The target is a HEPN domain-containing protein from Saccharospirillum.

Target sequence, which may be a single domain of the protein: MNRRAQTNQLLYQARLMLDQAEVADAPALIDASEDAAMAFMHRAVRSALAEAAEAYGLALSPDRPLYDLLRQFGEQQPDAWEYRTTQEALTQPEHWLTRLHQAGEHWAGRVGQSAVKSESHDRIELVLSDDQSTTNHYRNWMTDLQQWVDRIRELGDYS

Starting minibinder sequence: SDFNEKIDKALEKVLEAARKALENGGSDEEDIAEAIKYLAEAIFYLDQGGLSSLSEEQEKAFKEAFELLQKLQ

Predicted starting complex, target first:
Amino acid sequence: MNRRAQTNQLLYQARLMLDQAEVADAPALIDASEDAAMAFMHRAVRSALAEAAEAYGLALSPDRPLYDLLRQFGEQQPDAWEYRTTQEALTQPEHWLTRLHQAGEHWAGRVGQSAVKSESHDRIELVLSDDQSTTNHYRNWMTDLQQWVDRIRELGDYS
Amino acid sequence: SDFNEKIDKALEKVLEAARKALENGGSDEEDIAEAIKYLAEAIFYLDQGGLSSLSEEQEKAFKEAFELLQKLQ
């Protein structure tokens, strides 16, 4: 499957999970669907950058951490619009991309600790501080992510 | 590596839980939640492993998992 198809699949899967979270009755299904949506969005950011890098002849792997991908992209193509706009966004603490990445890293930290983490309860509560609007918040990130991917692809078509 | 084994185990659990949910008519939200939870874990292990590519068997398992979950939604 090519990079564009991989990015599309991740975005589609994230959207399906959010759709399910919005209609589910059981809290366990809501929570699982939100977590999966986060996993897919977190990976979709990296997949979209790897896709953009292909236009410059770069083979970046979305399995690498985001900042490793950006470092590699910037070393080879420091003037690329896709690299520069992403790097600038990540310097802004309130930018949607920065907040999505941080939420994804928090999710990954939670999953990587398979044992009971009672002492990390405060981190979990902090991530869920807007619990009543969690699904809606993730939907807003999904919208921003889709628009960002569309813009990156639009600029690549001009190049 | 440990991540390849963890991915394989997580995908096996996705398929098991998703098939169970389909056998029960797809209305048991707890079974669906379990399948989705393991799918997220499989993605986590994929990301942690830093793998350049999935094996052919792993790609097939991911595709089957996505297809089963789409039927449940």
């Amino acid at each position: 499957m090519n990079r564009r198809a991989q990015t599309n699949q991740l975005l589609y899967q994230a959207r399906l999970m959010l759709d399910q979270a919005e209609v589910a009755d059981a809290p366990a299904l809501i929570d699982a669907s939100e977590d999966a949506a986060m996993a897919f969005m977190h990976r979709a950011v990296r997949s979209a950058l790897a896709e953009a890098a292909e236009a410059y002849g770069l083979a970046l792997s979305p399995d690498r951490p985001l900042y490793d991908l950006l470092r590699q992209f910037g070393e080879q193509q420091p003037d690329a619009w896709e690299y520069r706009t992403t790097q600038e966004a990540l310097t802004q603490p309130e930018h949607w991309l920065t907040r999505l990445h941080q939420a994804g890293e928090h999710w990954a930290g939670r999953v990587g600790q398979s044992a009971v983490k009672s002492e990390s309860h405060d981190r979990i509560e902090l991530v869920l501080s807007d619990d009543q609007s969690t699904t809606n918040h993730y939907r807003n990130w999904m919208t921003d992510l889709q628009q960002w991917v569309d813009r990156i692809r639009e600029l690549g078509d001009y190049s | 590596s440990d991540f390849n084994e963890k991915i394989d185990k997580a995908l096996e659990k996705v398929l098991e839980a998703a098939r169970k949910a389909l056998e029960n008519g797809g209305s048991d939200e707890e079974d669906i939640a379990e399948a989705i939870k393991y799918l997220a874990e499989a993605i986590f292990y994929l990301d942690q492993g830093g793998l350049s590519s999935l094996s052919e068997e792993q790609e097939k398992a991911f595709k089957e998992a996505f297809e089963l979950l789409q039927k449940l939604q």

All structures and changes in binding described here are a computational model's predictions, not experimental observations.

The first mutant carries p.Gln73Glu, and its predicted affinity falls sharply. Gln73, the binder's C-terminal residue, rests against Gln20 of the target, whereas with glutamate the model cannot place the binder reliably. The side chains are nearly identical in shape, which suggests that the added negative charge, or the loss of the amide as a hydrogen-bond donor, is responsible.

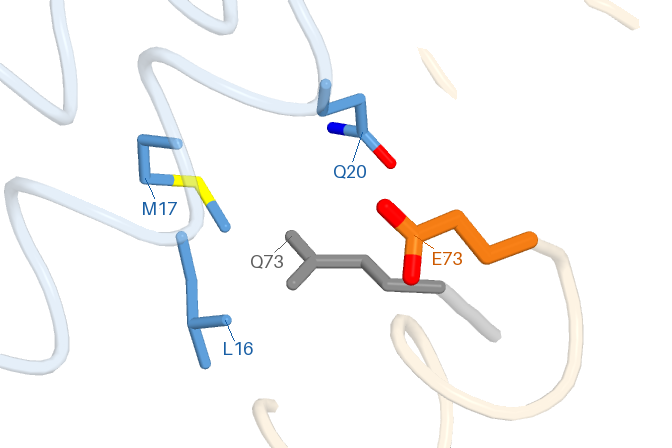
The p.Gln73Glu change beside target Leu16, Met17 and Gln20, with the old side chain in gray, the new one in orange and target residues in blue. These views use one predicted model apiece and draw its polar contacts as dashes; the text goes by what most predictions agree on, which may be fewer bonds.

For p.Glu29Leu, the predicted effect is strongly negative. Glu29, in the binder's second helix, hydrogen-bonds to the backbone of target Asp25 and Ala26 and lies against both, as well as against target Leu29. The leucine mutant has no dependable bound arrangement. Leucine removes a close approach of like charges with Asp25, but it probably leaves the backbone of this target loop without a polar partner.

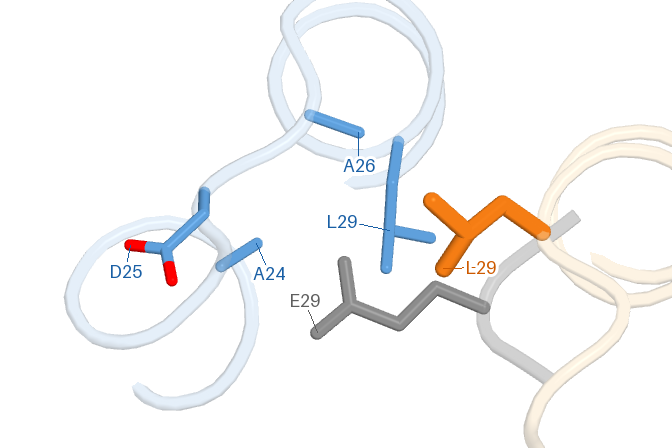
The p.Glu29Leu change with target Ala24, Asp25, Ala26 and Leu29.

Predicted affinity falls steeply with p.Phe66Ile. From the binder's third helix, Phe66 lies against target Gln9, Gln13 and Phe40; with isoleucine, the binder's position becomes uncertain. Both residues are hydrophobic, so shape is the likely issue: a short, branched side chain cannot offer the reach or flat face of an aromatic ring.

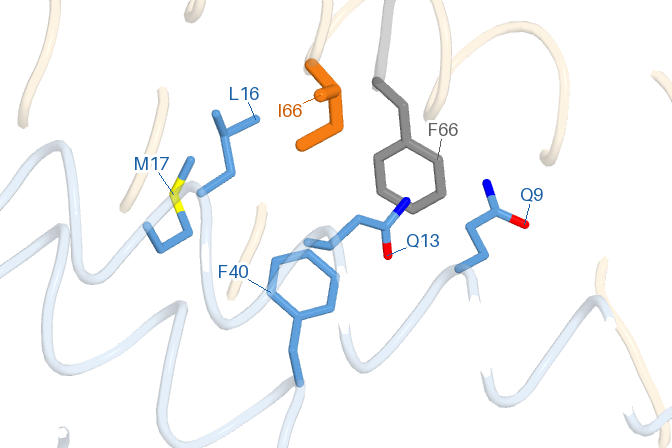
The p.Phe66Ile change with target Gln9, Gln13, Leu16, Met17 and Phe40.

The p.Ile36Thr change has a large negative predicted effect. Ile36, in the binder's second helix, makes nonpolar contact with target Met17 and Ala32, and the mutant yields no trustworthy complex. Threonine keeps the branching but is smaller and carries a hydroxyl, so it presumably both underfills the site and brings a polar group into hydrophobic surroundings.

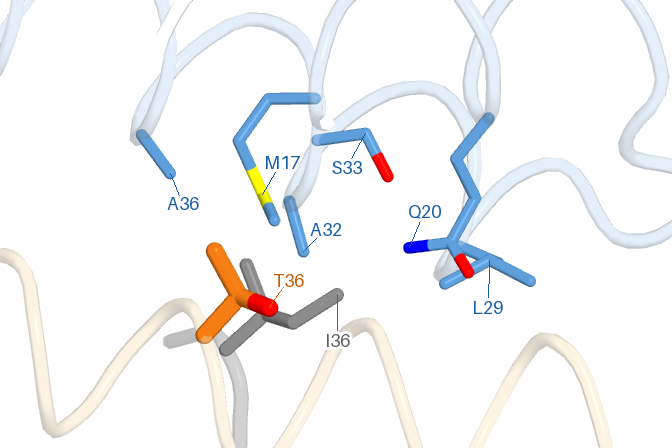
The p.Ile36Thr mutant laid onto the earlier design's pose, with target Met17, Gln20, Leu29, Ala32, Ser33 and Ala36.

With p.Glu41Ala, predicted affinity is essentially unchanged. Glu41 of the binder only grazes target Val111, and alanine is just as marginally in contact with Val111 and Ala115. A like-charge approach between binder Asp47 and target Asp63 disappears without evident benefit. Position 41 appears peripheral, and the starting design remains the running best.

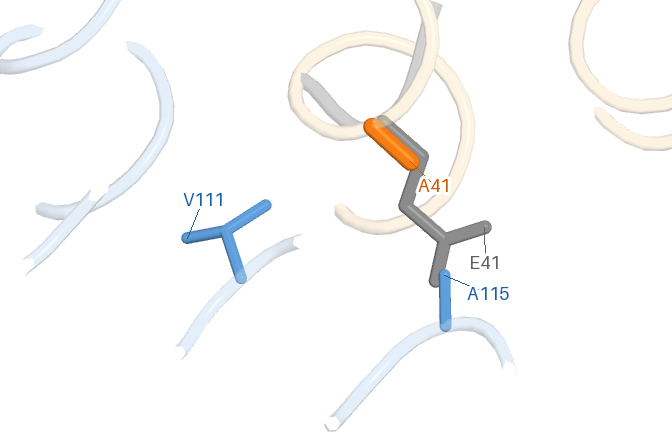
The p.Glu41Ala change near target Val111 and Ala115.

A large fall in predicted affinity follows p.Glu29Ala. Alanine cannot reproduce the hydrogen bonds from binder Glu29 to the backbone of target Asp25 and Ala26, and the model finds no convincing way to dock the mutant. Since a small and a large nonpolar residue fare alike here, the missing polar group is a more plausible cause than size.

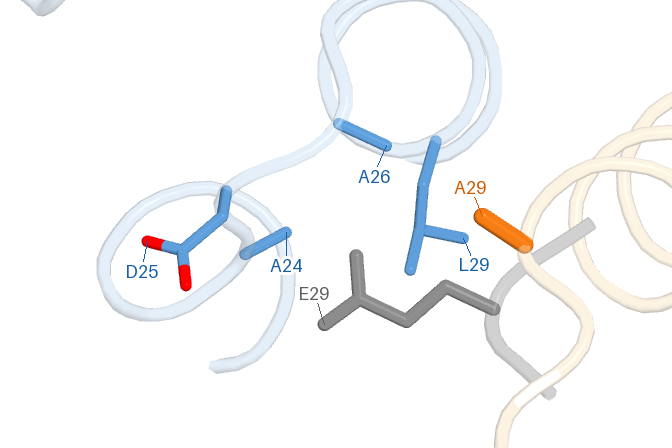
The p.Glu29Ala change with target Ala24, Asp25, Ala26 and Leu29.

The predicted effect of p.Leu46Phe is heavily negative. Leu46, in the binder's second helix, leans on target Arg43, whose side chain offers a nonpolar stretch beneath its charged tip. With phenylalanine, no binding mode is well supported. The larger, rigid ring may not fit, or may disturb the salt bridge between that arginine and binder Asp47.

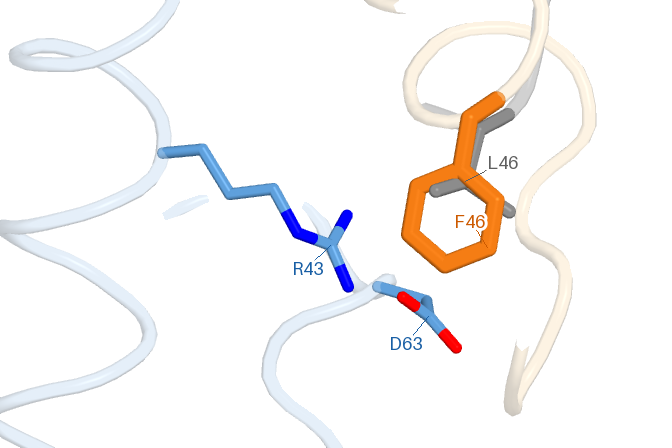
The p.Leu46Phe change with target Arg43 and Asp63.

In the p.Ala33Gln mutant, predicted affinity falls a long way. The methyl group of binder Ala33 sits against target Ala28 and Leu29, and glutamine leaves the complex poorly defined. Contact through so short a side chain implies that the two helices approach closely, probably leaving too little room for a longer one.

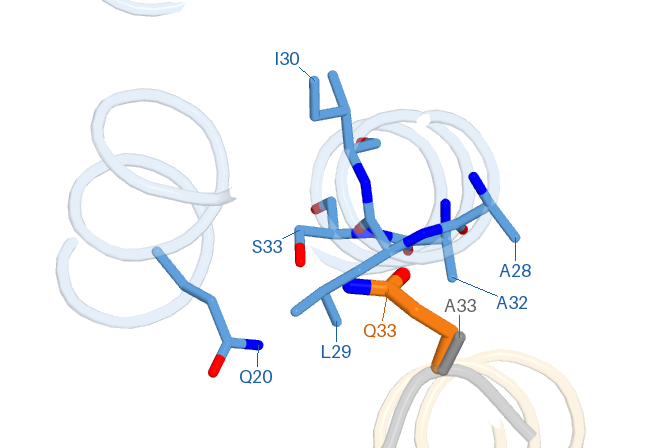
The p.Ala33Gln mutant laid onto the earlier design's pose, with target Gln20, Ala28, Leu29, Ile30, Ala32 and Ser33.

The p.Phe44Met change is negative in its predicted effect. Phe44, in the binder's second helix, spreads across target Trp107, Ala108, Val111 and Gly112, while methionine retains only the contact with Trp107. The small alanine and glycine plausibly leave a shallow hollow on this target helix, which a broad ring covers better than a narrow, flexible chain.

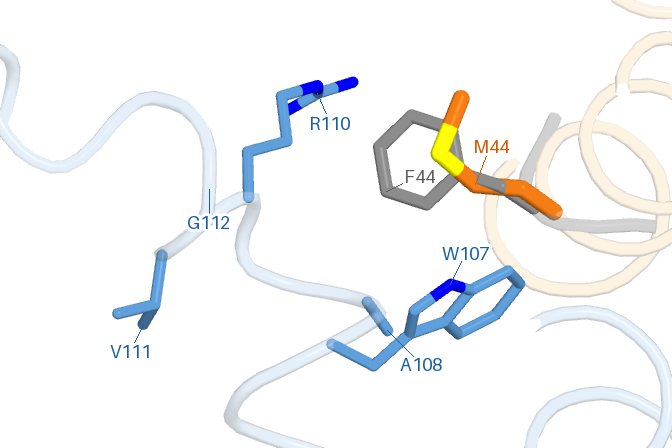
The p.Phe44Met change with target Trp107, Ala108, Arg110, Val111 and Gly112.

With p.Glu29Gln, predicted affinity rises. Like the glutamate, binder Gln29 hydrogen-bonds to the backbone of target Asp25 and Ala26 and lies against Ala26 and Leu29, but it no longer packs against Asp25 or holds a negative charge beside it. Leucine and alanine also remove that charge, so the gain seems to depend on relieving repulsion while preserving the hydrogen bonds. This mutant becomes the running best, and p.Glu29Gln is carried forward.

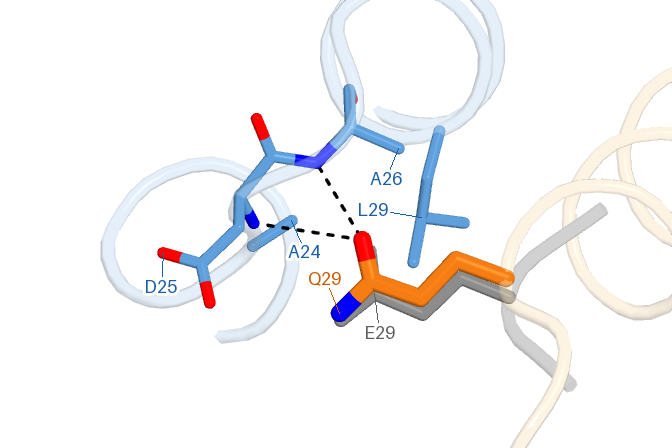
The p.Glu29Gln change with target Ala24, Asp25, Ala26 and Leu29.

Adding p.Ala33Trp to the running best makes predicted affinity fall drastically. The close fit of binder Ala33 against target Ala28 and Leu29 gives way to a complex that the model cannot settle. Tryptophan offers abundant hydrophobic surface, but that is unlikely to help if its bulk holds the helices apart.

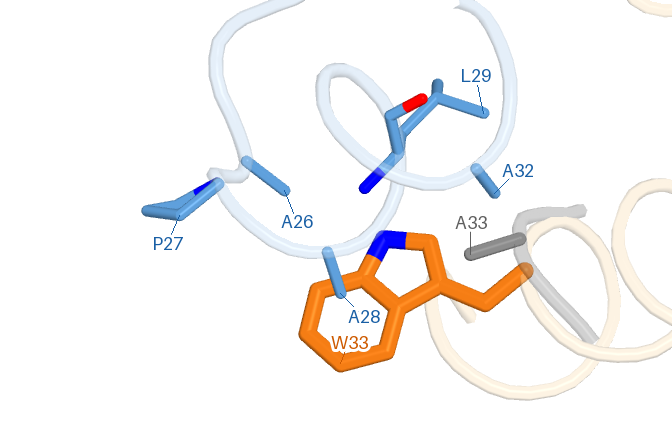
The p.Ala33Trp mutant laid onto the earlier design's pose, with target Ala26, Pro27, Ala28, Leu29 and Ala32.

For p.Asp47His, the predicted effect is severely negative. Asp47, in the binder's second helix, forms salt bridges with target Arg43 and Arg46, whereas the histidine mutant cannot be positioned with confidence. Histidine is bulkier and mostly uncharged at neutral pH, so the likeliest explanation is that these arginines lose their counter-charge.

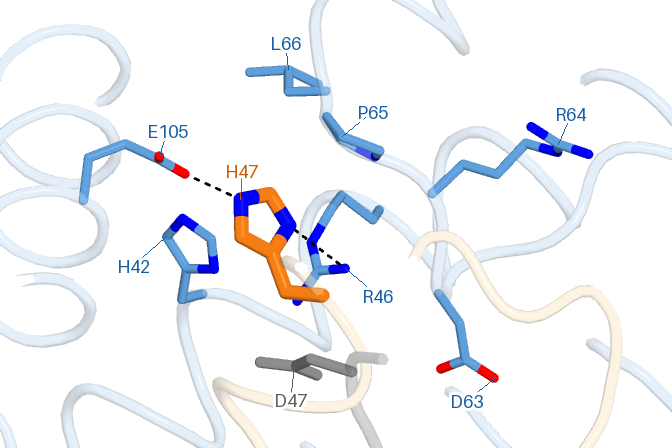
The p.Asp47His change with target His42, Arg46, Asp63, Arg64, Pro65, Leu66 and Glu105.

The predicted effect of p.Glu59Gln is neutral. Neither glutamate nor glutamine at this position in the binder's third helix keeps up any contact with the target. Removing a charge evidently matters little here, unlike the same substitution beside target Asp25, and the change is not retained.

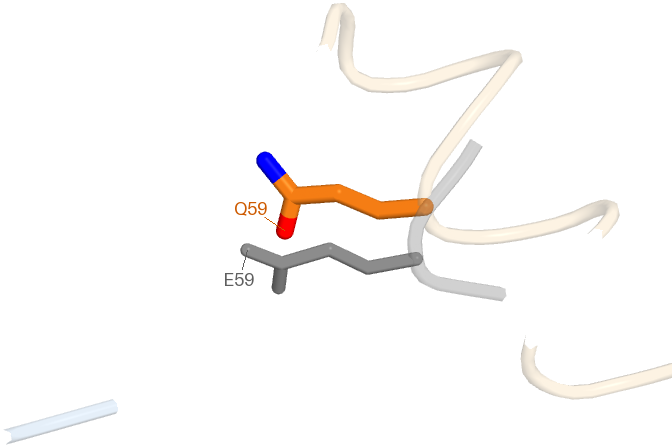
The p.Glu59Gln change, with no target residue close enough to be drawn.

Predicted affinity rises with p.Ser53Glu. Position 53 lies in the loop between the binder's second and third helices, and neither residue there touches the target consistently. Elsewhere, binder Phe66 regains a contact with target Gln9 that is present in the starting design but has lapsed in the running best. The contacts do not clearly explain the gain, which may be indirect. The mutant, carrying both p.Glu29Gln and p.Ser53Glu, is now the running best.

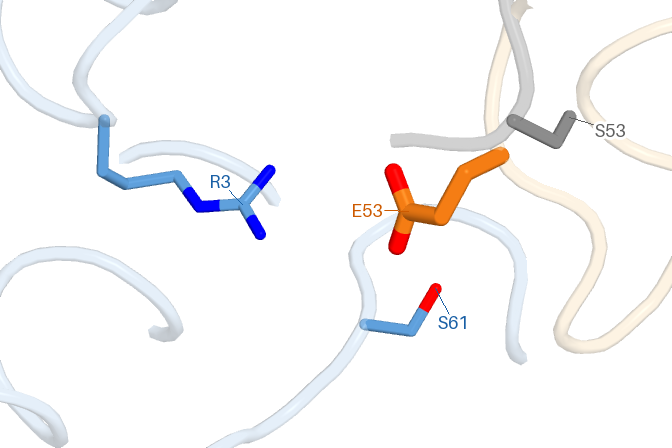
The p.Ser53Glu change with target Arg3 and Ser61.

The p.Ala33Lys change has a strongly negative predicted effect. Where binder Ala33 nestles against target Ala28 and Leu29, lysine introduces a long, charged side chain, and no credible complex results. Polar, aromatic and positively charged replacements all behave alike at this position, which points to their shared excess of size.

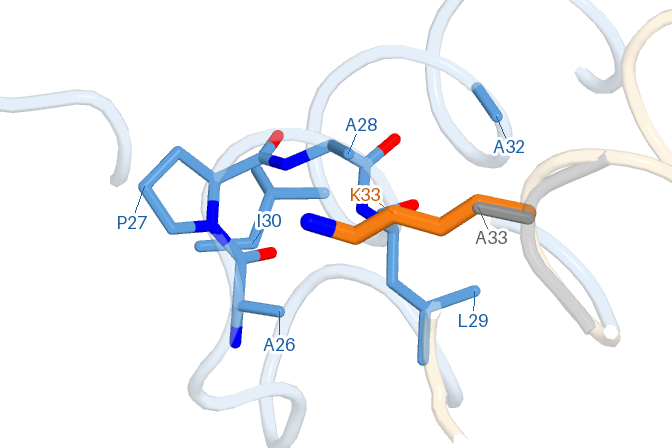
The p.Ala33Lys mutant laid onto the earlier design's pose, with target Ala26, Pro27, Ala28, Leu29, Ile30 and Ala32.

Predicted affinity stays about level with p.Leu51Gln. Leu51, in the binder's loop, only brushes target Ser61, Asp63 and Arg64, while Gln51 hydrogen-bonds to Asp63 through its backbone. Such a bond does not require a glutamine side chain and brings no clear advantage here, so the running best keeps leucine.

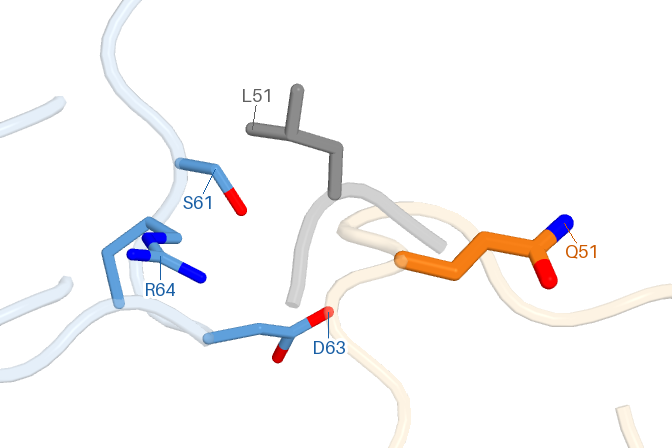
The p.Leu51Gln change with target Ser61, Asp63 and Arg64.

For p.Phe66Tyr, the predicted effect is positive. Binder Tyr66 lies against target Gln9, Gln13 and Phe40, just as the phenylalanine does. Tyrosine preserves the aromatic ring that isoleucine lacks, and its hydroxyl may suit the polar glutamines, although no new hydrogen bond appears and the contacts alone do not account for the gain. The change joins p.Glu29Gln and p.Ser53Glu in the running best.

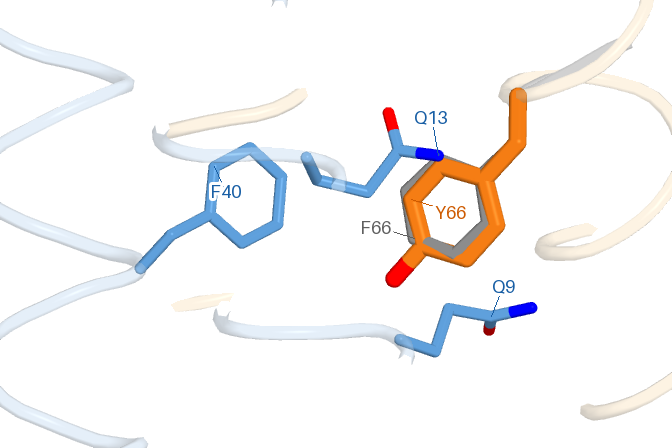
The p.Phe66Tyr change with target Gln9, Gln13 and Phe40.

With p.Phe44Lys, predicted affinity falls markedly. Binder Lys44 still reaches target Trp107 and Ala108 but gives up the contacts that phenylalanine makes with Val111 and Gly112. Farther away, binder Gln29 loses its hydrogen bond to the backbone of target Asp25, and binder Gln70 comes away from target Leu16. Lysine, like methionine, lacks the broad ring, and its charge on a nonpolar patch probably adds a further cost.

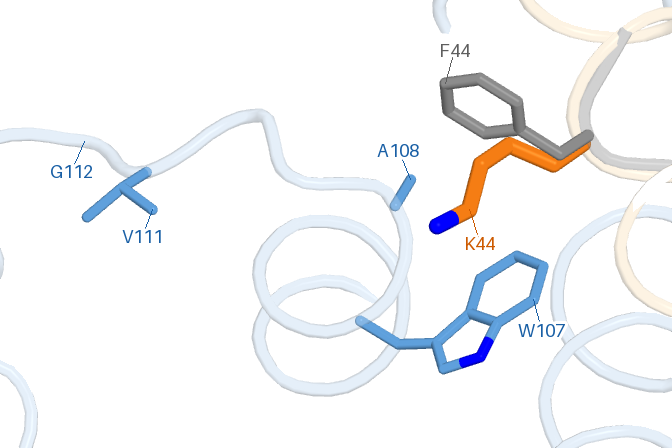
The p.Phe44Lys change with target Trp107, Ala108, Val111 and Gly112.

The p.Ala40Ile change has a negative predicted effect. Ala40, in the binder's second helix, touches target Ala36, and isoleucine extends this to Asp35, Trp107 and Val111. However, binder Phe44 loses its contacts with target Trp107 and Ala108, binder Asp47 comes close to the like charge of target Asp63, and binder Gln29 picks up a contact with target Ala24. The larger side chain seems to shift the interface and crowd out Phe44, so a wider set of local contacts need not mean a better design.

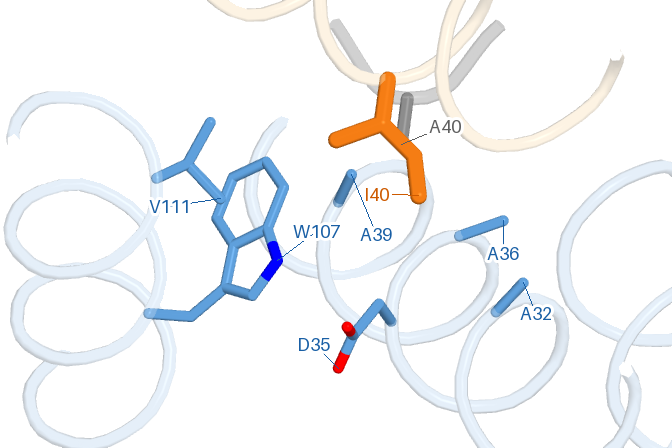
The p.Ala40Ile change with target Ala32, Asp35, Ala36, Ala39, Trp107 and Val111.

The best design overall combines p.Glu29Gln, p.Ser53Glu and p.Phe66Tyr. Its predicted affinity is far higher than that of the starting design, and its interface is modelled with confidence.

Final minibinder sequence: SDFNEKIDKALEKVLEAARKALENGGSDQEDIAEAIKYLAEAIFYLDQGGLSELSEEQEKAFKEAYELLQKLQ

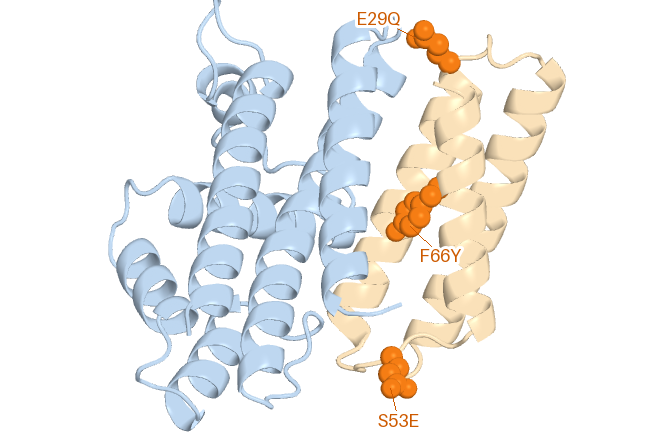
The whole final complex, with the target in pale blue, the binder in pale orange and the side chains that differ from the start as orange spheres.

Against this target, the predictions favor a binder whose second helix presents a closely fitted nonpolar face with a polar anchor at either end. At one end, position 29 is best served by a neutral hydrogen-bonding residue, glutamine, facing the backbone of target Asp25 and Ala26. At the other, binder Asp47 supplies a negative charge for target Arg43 and Arg46. Between them, the model prefers isoleucine at 36 against target Met17 and Ala32, the broad ring of phenylalanine at 44 over the target's Trp107 patch, leucine at 46 against target Arg43, and small alanines at 33 and 40. Binder Ile32, Leu39 and Ile43 complete this face against target Leu29, Ala39 and Phe40, although no alternatives are tested there.

Beyond that helix, the predictions favor an aromatic residue at binder position 66, preferably tyrosine, and glutamine at 73, which in the final design touches target Leu16 and Gln20 and hydrogen-bonds to the Leu16 backbone. Binder Gln70, also untested, hydrogen-bonds to target Tyr12. Glutamate at 53 is favored for reasons that remain unclear. Binder positions 41, 51 and 59 tolerate the changes tried, and Leu51 in the final design makes the backbone hydrogen bond to target Asp63 without any substitution. On these predictions, the things to avoid are added bulk at 33, 40 and 46, nonpolar residues at 29, negative charge at 29 or 73, a smaller polar residue at 36, loss of the acid at 47, and loss of the aromatic ring at 44 or 66.